Side-chain changes in a minibinder against OHCU decarboxylase

The chosen site on OHCU decarboxylase from Streptomyces canus posed a mixed chemical problem. Its largely helical surface combined alanine-rich stretches and aromatic rings with charged side chains, so a binder had to cover nonpolar patches without stranding the polar groups beside them.

Target sequence: MGSPSSSTTRSGACSSTSPPDTSRAEQDRALCQAYAACYHWLEAGTPAHHGRGEYTIAQTAPAMGRPQVAAHHAPRYAELIAEHPDDFTDWDRAFATEVRARTAAATGTPDARELKARAQRLADRLADPHAREVVQDRLDRGPWFTREGQPDATGPTE

Starting binder, 90 residues: MSEEEKLEKIYLKVQEKNFPEAEKVLEDLEKSVSESNKKLRSIISALKSFINLLENLKKSGVYIDKTYGFFFKPELIDFALILLKESKKQ

This is the structural model for those sequences.
Amino acid sequence: MGSPSSSTTRSGACSSTSPPDTSRAEQDRALCQAYAACYHWLEAGTPAHHGRGEYTIAQTAPAMGRPQVAAHHAPRYAELIAEHPDDFTDWDRAFATEVRARTAAATGTPDARELKARAQRLADRLADPHAREVVQDRLDRGPWFTREGQPDATGPTE
Amino acid sequence: MSEEEKLEKIYLKVQEKNFPEAEKVLEDLEKSVSESNKKLRSIISALKSFINLLENLKKSGVYIDKTYGFFFKPELIDFALILLKESKKQ
Repeated sequence: MGSPSSSTTRSGACSSTSPPDTSRAEQDRALCQAYAACYHWLEAGTPAHHGRGEYTIAQTAPAMGRPQVAAHHAPRYAELIAEHPDDFTDWDRAFATEVRARTAAATGTPDARELKARAQRLADRLADPHAREVVQDRLDRGPWFTREGQPDATGPTE
Repeated sequence: MSEEEKLEKIYLKVQEKNFPEAEKVLEDLEKSVSESNKKLRSIISALKSFINLLENLKKSGVYIDKTYGFFFKPELIDFALILLKESKKQ
């Protein structure tokens, strides 16, 4: 099981032609751009903008190899929903649970599987079919778990 | 082209992943917005940052998840339209 995933095979379908050439400087720039967008939403937006901005950071950081940054931001979406429930929709609740689940899976916390199941139940109940499609695409897109019960950055020797 | 039409064109160009053209239209829109309209100018800055993020993801070969586009319209485009309409009542 400890083999590297065949993400090279699946990534080839979703990536550019050559292996991605993402440097640390490019990763830093992407995170800065996500934070900059969120800063301006704090200046002009509503609590809904603020929460969805936290989601944007939390989904961008793992894609840039920084899942620990996502752990700081993913809970904020759920917190803002709890603080301002009338500003958010059913799909906000589904996305907030999905990003918490993905962050938990990426950082190895024990509730990731339960959170993913909860996100799936929320997705199944969404009123807007377009929102359901987008949440379901996130839920279907791996990787989630590399071996049973463990999020893996440190799996056994191949 | 009206400011509203520019916002719609920005949305369409982002959906096409034609970020250079979206940025060009956004620059034109920015020129027509009063510096005193601080909220609308902040949303224009958010649009710039978000489009630049998407362009960086594209250059890096990172898959641009559907969630980015799903939030883009209500968070930025529709909200900018609301702010634009409010500024014309003043």

All structures and binding changes described here were computed, not observed experimentally. The starting binder met the target through helix 3, helix 4 and the loop between them. A script chose the binder mutations, and each variant was compared with its parent, the best design up to that point.

1. S45N/G61M gave a large predicted loss. Binder residue 45 lay against target His40 as either serine or asparagine. Loop residue Gly61 had made no steady contact, whereas methionine reached target Thr22, Glu26 and Met64. The binder shifted, and its Asn56 lost a hydrogen bond to the backbone of target Glu26. The loop may have needed glycine's flexibility or small size, although neither mutation was tested alone.

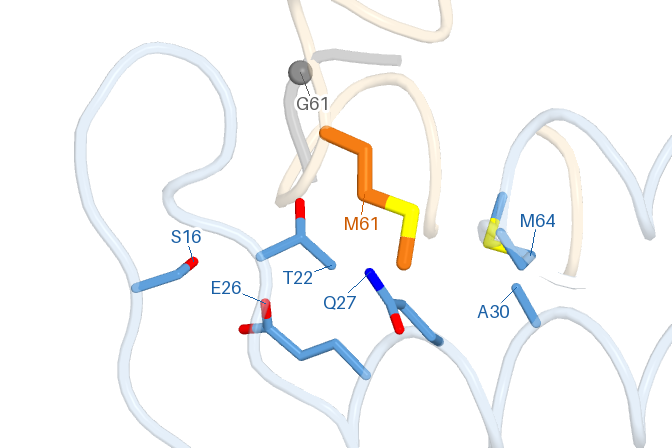
G61M near target Thr22, Glu26 and Met64, with the old side chain gray, the new one orange and target residues blue. Throughout, dashed lines are the polar contacts of just the one model drawn; the discussion ignores those that don't recur across predictions.

2. S42Y/F79N underperformed in silico. Tyrosine at binder position 42, in helix 3, settled against target His40, Glu43 and Ala44, which serine had only grazed. In helix 4, Phe79 had covered target Ala44, Gly45 and His49, but asparagine retained only His49. A small amide was probably a poor substitute for a ring on this flat patch.

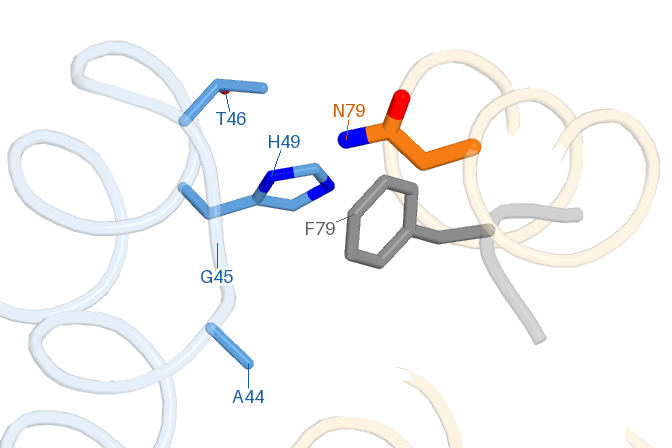
F79N beside target Ala44, Gly45 and His49.

3. I43L/F79Y was predicted to be tolerated, with no clear gain. Binder Ile43 had rested on target Ala44, while leucine only brushed Ala44 and Trp41. Binder Tyr79 stayed on target Gly45 and His49 and formed a hydrogen bond to the Ala44 backbone. Set beside variant 2, this suggested that a ring suited position 79.

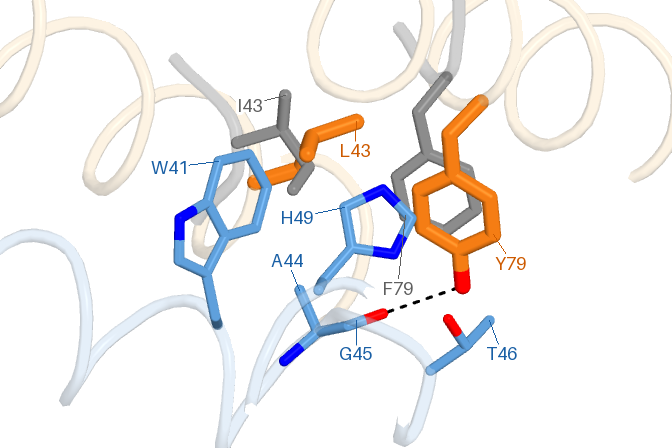
F79Y and I43L near target Trp41, Ala44, Gly45 and His49.

4. L53I/F70T was predicted to bind more weakly. In helix 3, binder residue 53 kept target Ala34 and exchanged Ala30 for Gln33. In helix 4, Phe70 had occupied a pocket lined by target Trp91, Phe95, His130, Ala131 and Val134, of which threonine reached only Trp91 and Phe95. Underfilling this largely nonpolar pocket was a plausible cause.

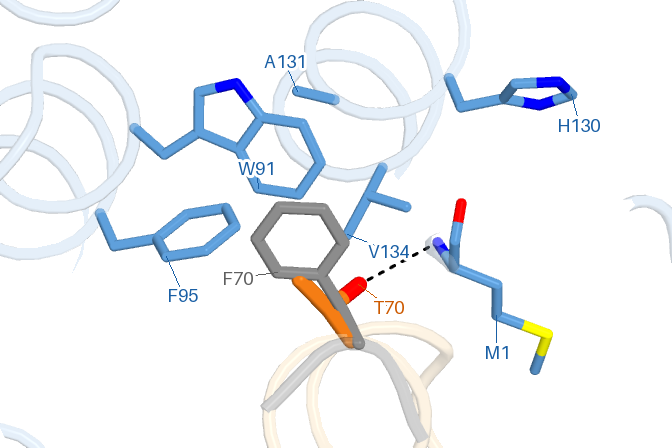
F70T among target Trp91, Phe95, His130, Ala131 and Val134.

5. A46Q/D65T was expected to reduce affinity. Glutamine at binder position 46 kept alanine's contact with target Trp41 and added His40. Binder loop residue Asp65 had formed salt bridges with target Arg138 and Arg141, despite lying near the like-charged Asp137. Threonine still touched Arg138 and hydrogen-bonded to target Gln59, but this probably did not repay the lost charge pairing.

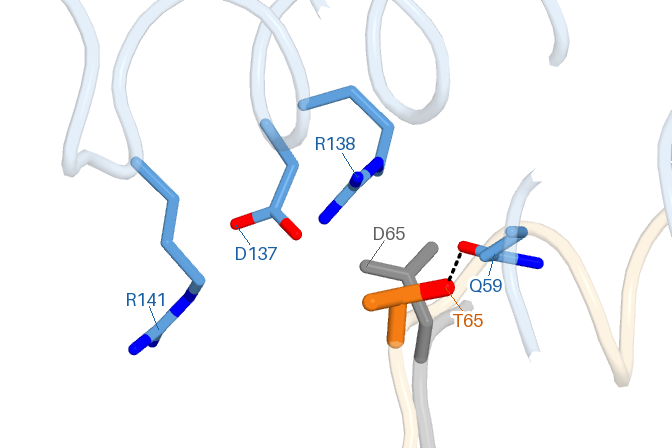
D65T near target Gln59, Asp137, Arg138 and Arg141.

6. F50A/L57V was predicted to be severely damaging. Binder Phe50, in helix 3, had leaned on target Trp41, whereas alanine made no steady contact. Residue 57 only skimmed target Met64 before and after. Binder Thr67 also lost its hydrogen bond to target Gln59 and its contact with Arg138, suggesting that the smaller side chains unsettled the interface beyond their own positions.

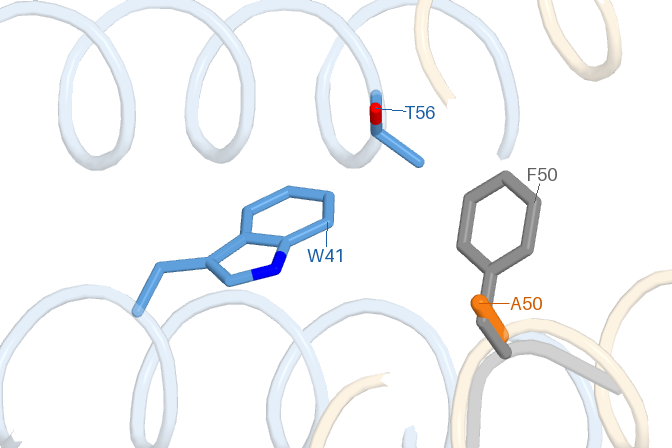
F50A near target Trp41 and Thr56.

7. F50T/T67L produced a predicted loss. Threonine at binder position 50 gave up target Trp41 and scarcely reached Ala37. In helix 4, Leu67 retained threonine's contacts with target Tyr55, Phe95 and Arg138, but had no hydroxyl to offer Gln59. Binder Tyr63 also lost its hydrogen bond to target Arg141. Either mutation could have been responsible, although the result fitted a need for bulk at position 50.

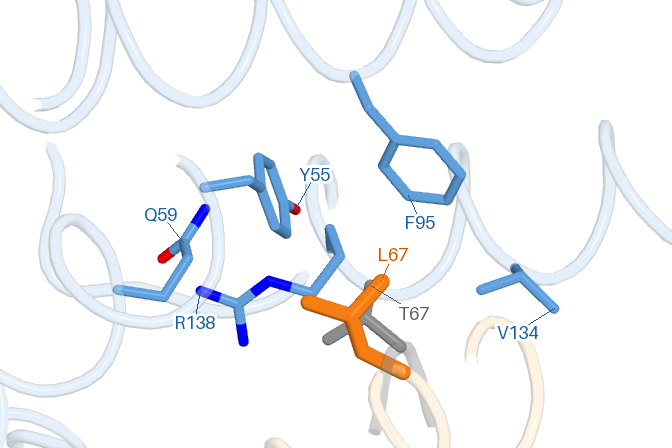
T67L among target Tyr55, Gln59, Phe95 and Arg138.

8. K66W/F79M was predicted to bind far more weakly. Binder Lys66, in helix 4, had formed a salt bridge with target Glu133 and lain along Val134 and Asp137. Tryptophan kept only Val134, leaving this acidic patch without the lysine's positive charge. Binder Met79, like asparagine earlier, touched only target His49. The bond between binder Tyr63 and target Arg141 also disappeared, so several losses may have contributed.

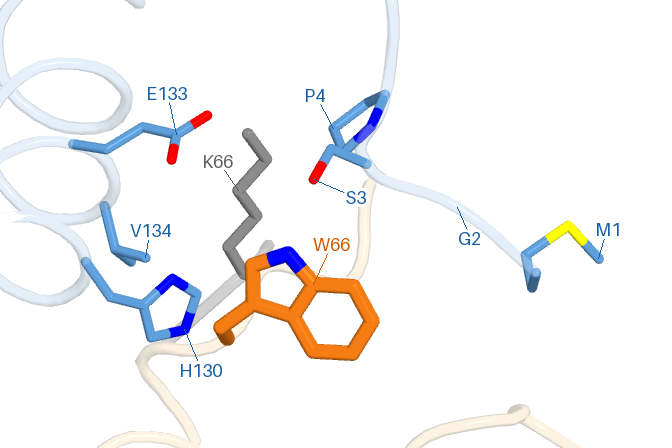
K66W near target His130, Glu133 and Val134.

9. N52F/G69L outperformed the parent in silico and took its place. Binder residue 52, in helix 3, lay against target Gln33 as both asparagine and phenylalanine. Residue 69 made no steady target contact in either form, so the contacts did not explain the gain. Leucine favors helices more than glycine does and may have steadied helix 4.

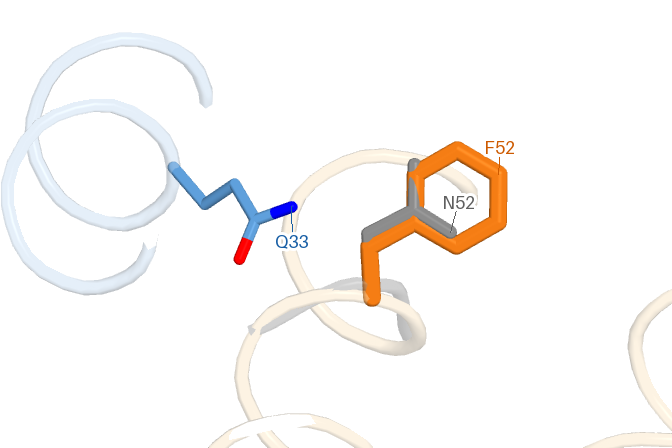
N52F beside target Gln33.

10. E3Y/F52G was expected to enhance affinity and became the parent, with Leu69 retained. Binder residue 3, in helix 1, had no steady target contact before or after, and Gly52 barely reached the target Gln33 that phenylalanine had covered. Elsewhere, binder Glu75 and Asp78 gained hydrogen bonds to target Trp41 and His49, respectively, while binder Lys39 and Ile43 loosened from target Ala44. This rearrangement may have helped, but could not be assigned to either mutation.

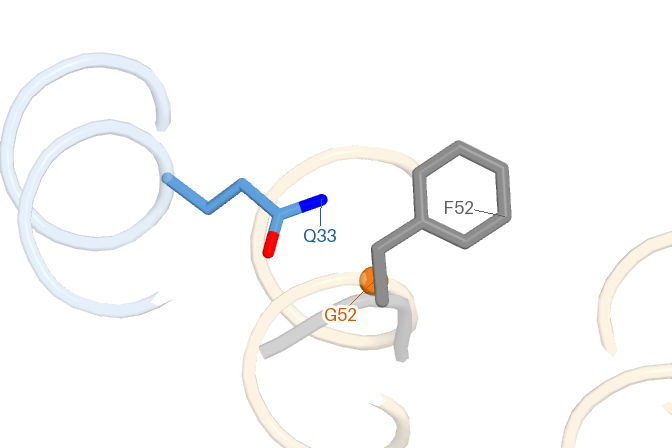
F52G beside target Gln33.

11. G52Q/F71M left predicted binding essentially unchanged. Glutamine at binder position 52 restored contact with target Gln33 to no evident benefit. In helix 4, Met71 reached the same target residues as phenylalanine: Arg52, Tyr55, Trp91 and Phe95. A flexible nonpolar chain apparently served this aromatic pocket about as well as a ring.

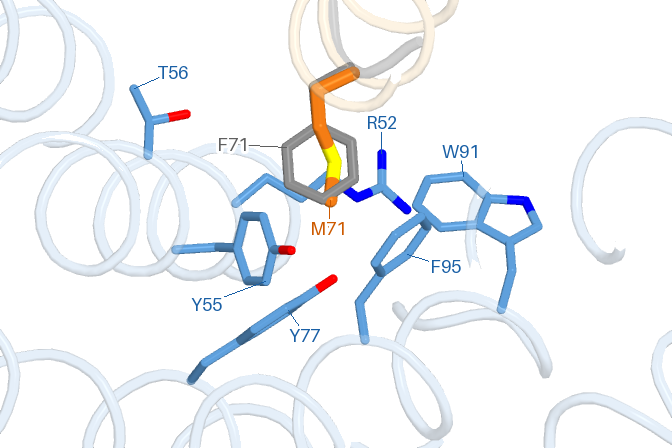
F71M among target Arg52, Tyr55, Trp91 and Phe95.

12. I43M/F71I performed on a par with the parent in silico. Binder residue 43 rested on target Trp41 as either isoleucine or methionine. Binder Ile71 no longer reached target Trp91 but kept Arg52, Tyr55 and Phe95, suggesting that the pocket also accepted a shorter, branched hydrophobic group.

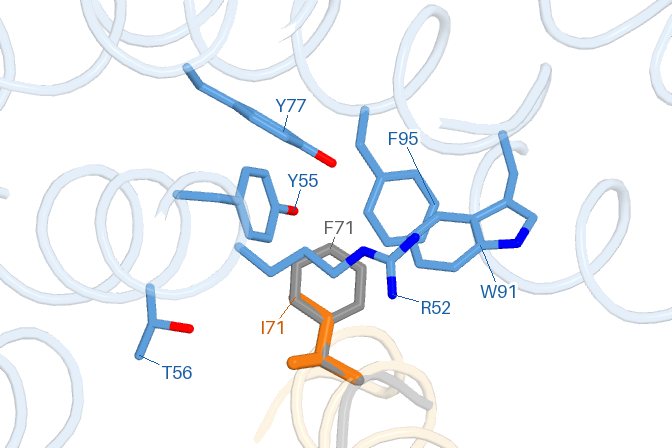
F71I near target Arg52, Tyr55, Trp91 and Phe95.

13. N56W/F71M brought neither a predicted gain nor a loss. Binder Asn56, in helix 3, had touched target Arg29 and Ala30 and hydrogen-bonded to Gln33. Tryptophan gave up that bond and spread across target Thr22, Gln27, Ala30, Ala63 and Met64, while binder Met71 again preserved phenylalanine's contacts. The wider coverage may simply have offset the lost polar interaction.

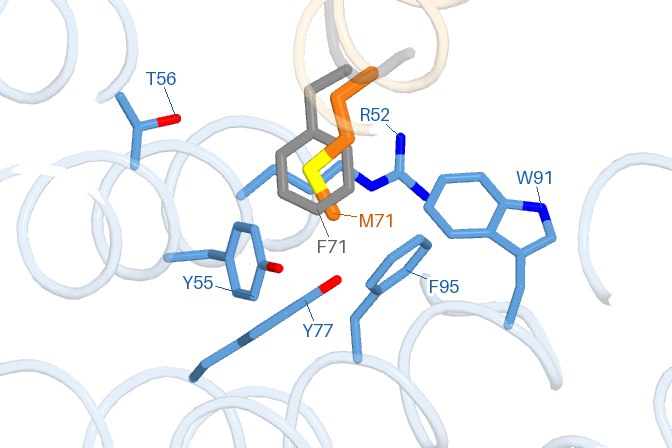
F71M in the pocket formed by target Arg52, Tyr55, Trp91 and Phe95.

14. K39R/L57F was predicted to be neutral. Both mutations firmed up marginal helix 3 contacts. Binder Arg39 hydrogen-bonded to the backbone of target Ala44, a residue lysine had only grazed. Binder Phe57 pressed against target Thr60 and Met64, where leucine had skimmed Ala30 and Met64. However, binder Leu53 lost its backbone hydrogen bond to target Gln33, perhaps cancelling any benefit.

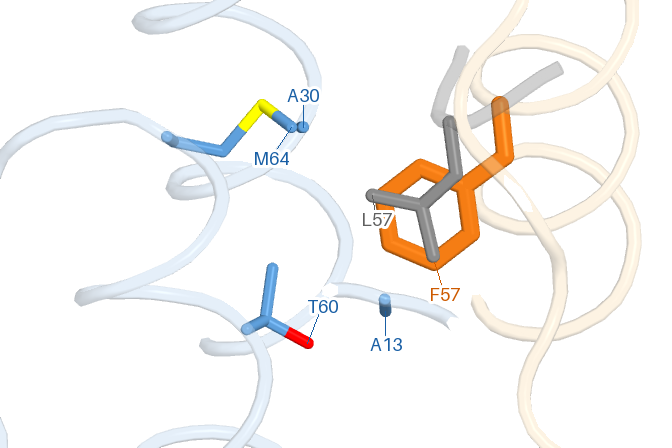
L57F near target Ala30, Thr60 and Met64.

15. F71Y/E75W was not expected to alter affinity appreciably. Binder Tyr71 kept phenylalanine's contacts and added a hydrogen bond to target Tyr77. Further along helix 4, Trp75 traded glutamate's hydrogen bond to target Trp41 for packing across Trp41, His49, Arg52 and Gly53. Binder Thr67 and Tyr68 lost contact with target Val134 and Thr56, respectively, so gains and losses may have balanced.

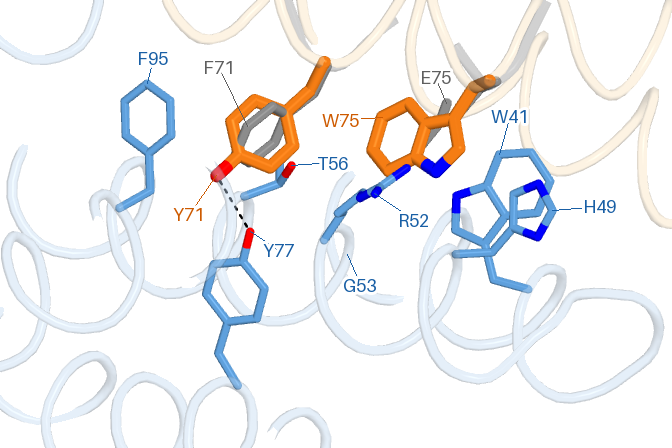
F71Y and E75W near target Trp41, His49, Arg52, Tyr77 and Phe95.

16. S42L/P74E was predicted to bind about as tightly as the parent, which was retained. Binder Leu42 lay on target Glu43 and Ala44, which serine had only brushed. In helix 4, Pro74 had been at the fringe of target Arg52 and Trp91, and glutamate moved against Trp91. These contacts were probably too peripheral to matter.

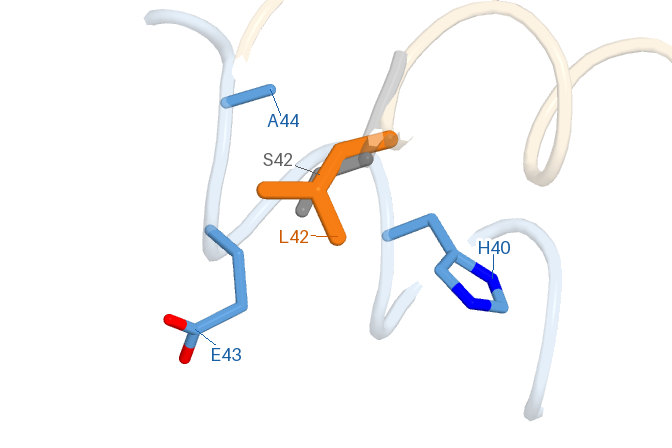
S42L beside target His40, Glu43 and Ala44.

The best design overall was variant 10, which differed from the start by E3Y/N52G/G69L. It showed a large predicted gain over the starting binder, and its interface was modelled with confidence.

Final binder: MSYEEKLEKIYLKVQEKNFPEAEKVLEDLEKSVSESNKKLRSIISALKSFIGLLENLKKSGVYIDKTYLFFFKPELIDFALILLKESKKQ

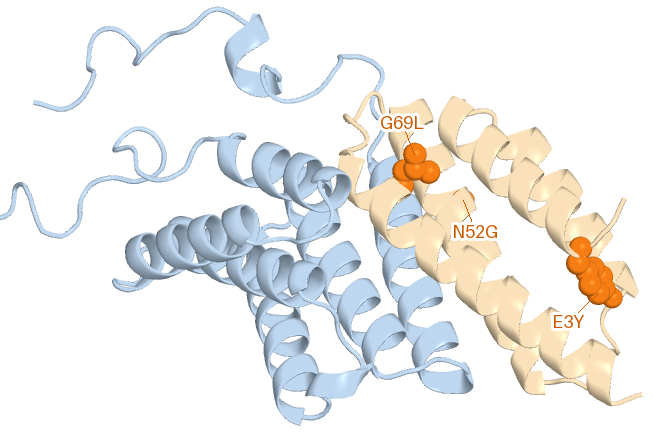
The final complex, with the target pale blue, the binder pale orange and side chains that differ from the start shown as orange spheres.

Because mutations came in pairs, the preferences of single positions remained inferences. The predictions favored an interface centered on helix 4 and the preceding loop, with a large aromatic at binder position 70 and a hydrophobic residue at 71 (Phe, Met, Ile or Tyr), both near target Trp91 and Phe95. Around these, they favored an acid at binder position 65 facing target Arg138 and Arg141, a base at 66 facing target Glu133, and a hydroxyl at 67 for target Gln59. Binder Tyr63 and Tyr68, never varied, supplied modelled hydrogen bonds to target Arg141 and Thr60. Along helix 3, binder Ala46, Ser49 and Leu53 covered target Trp41 and the nearby alanines.

The predictions also favored keeping glycine at binder position 61 and rings at 50 and 79, although neither ring was among the final design's main contacts. They argued against shrinking Phe50 or Phe70 and against removing the charges at 65 and 66. Extra bulk at binder positions 39, 42, 56, 57 and 75 brought no predicted advantage, and both predicted gains included a mutation with no steady target contact, suggesting that the binder's own structure mattered alongside the surface it covered.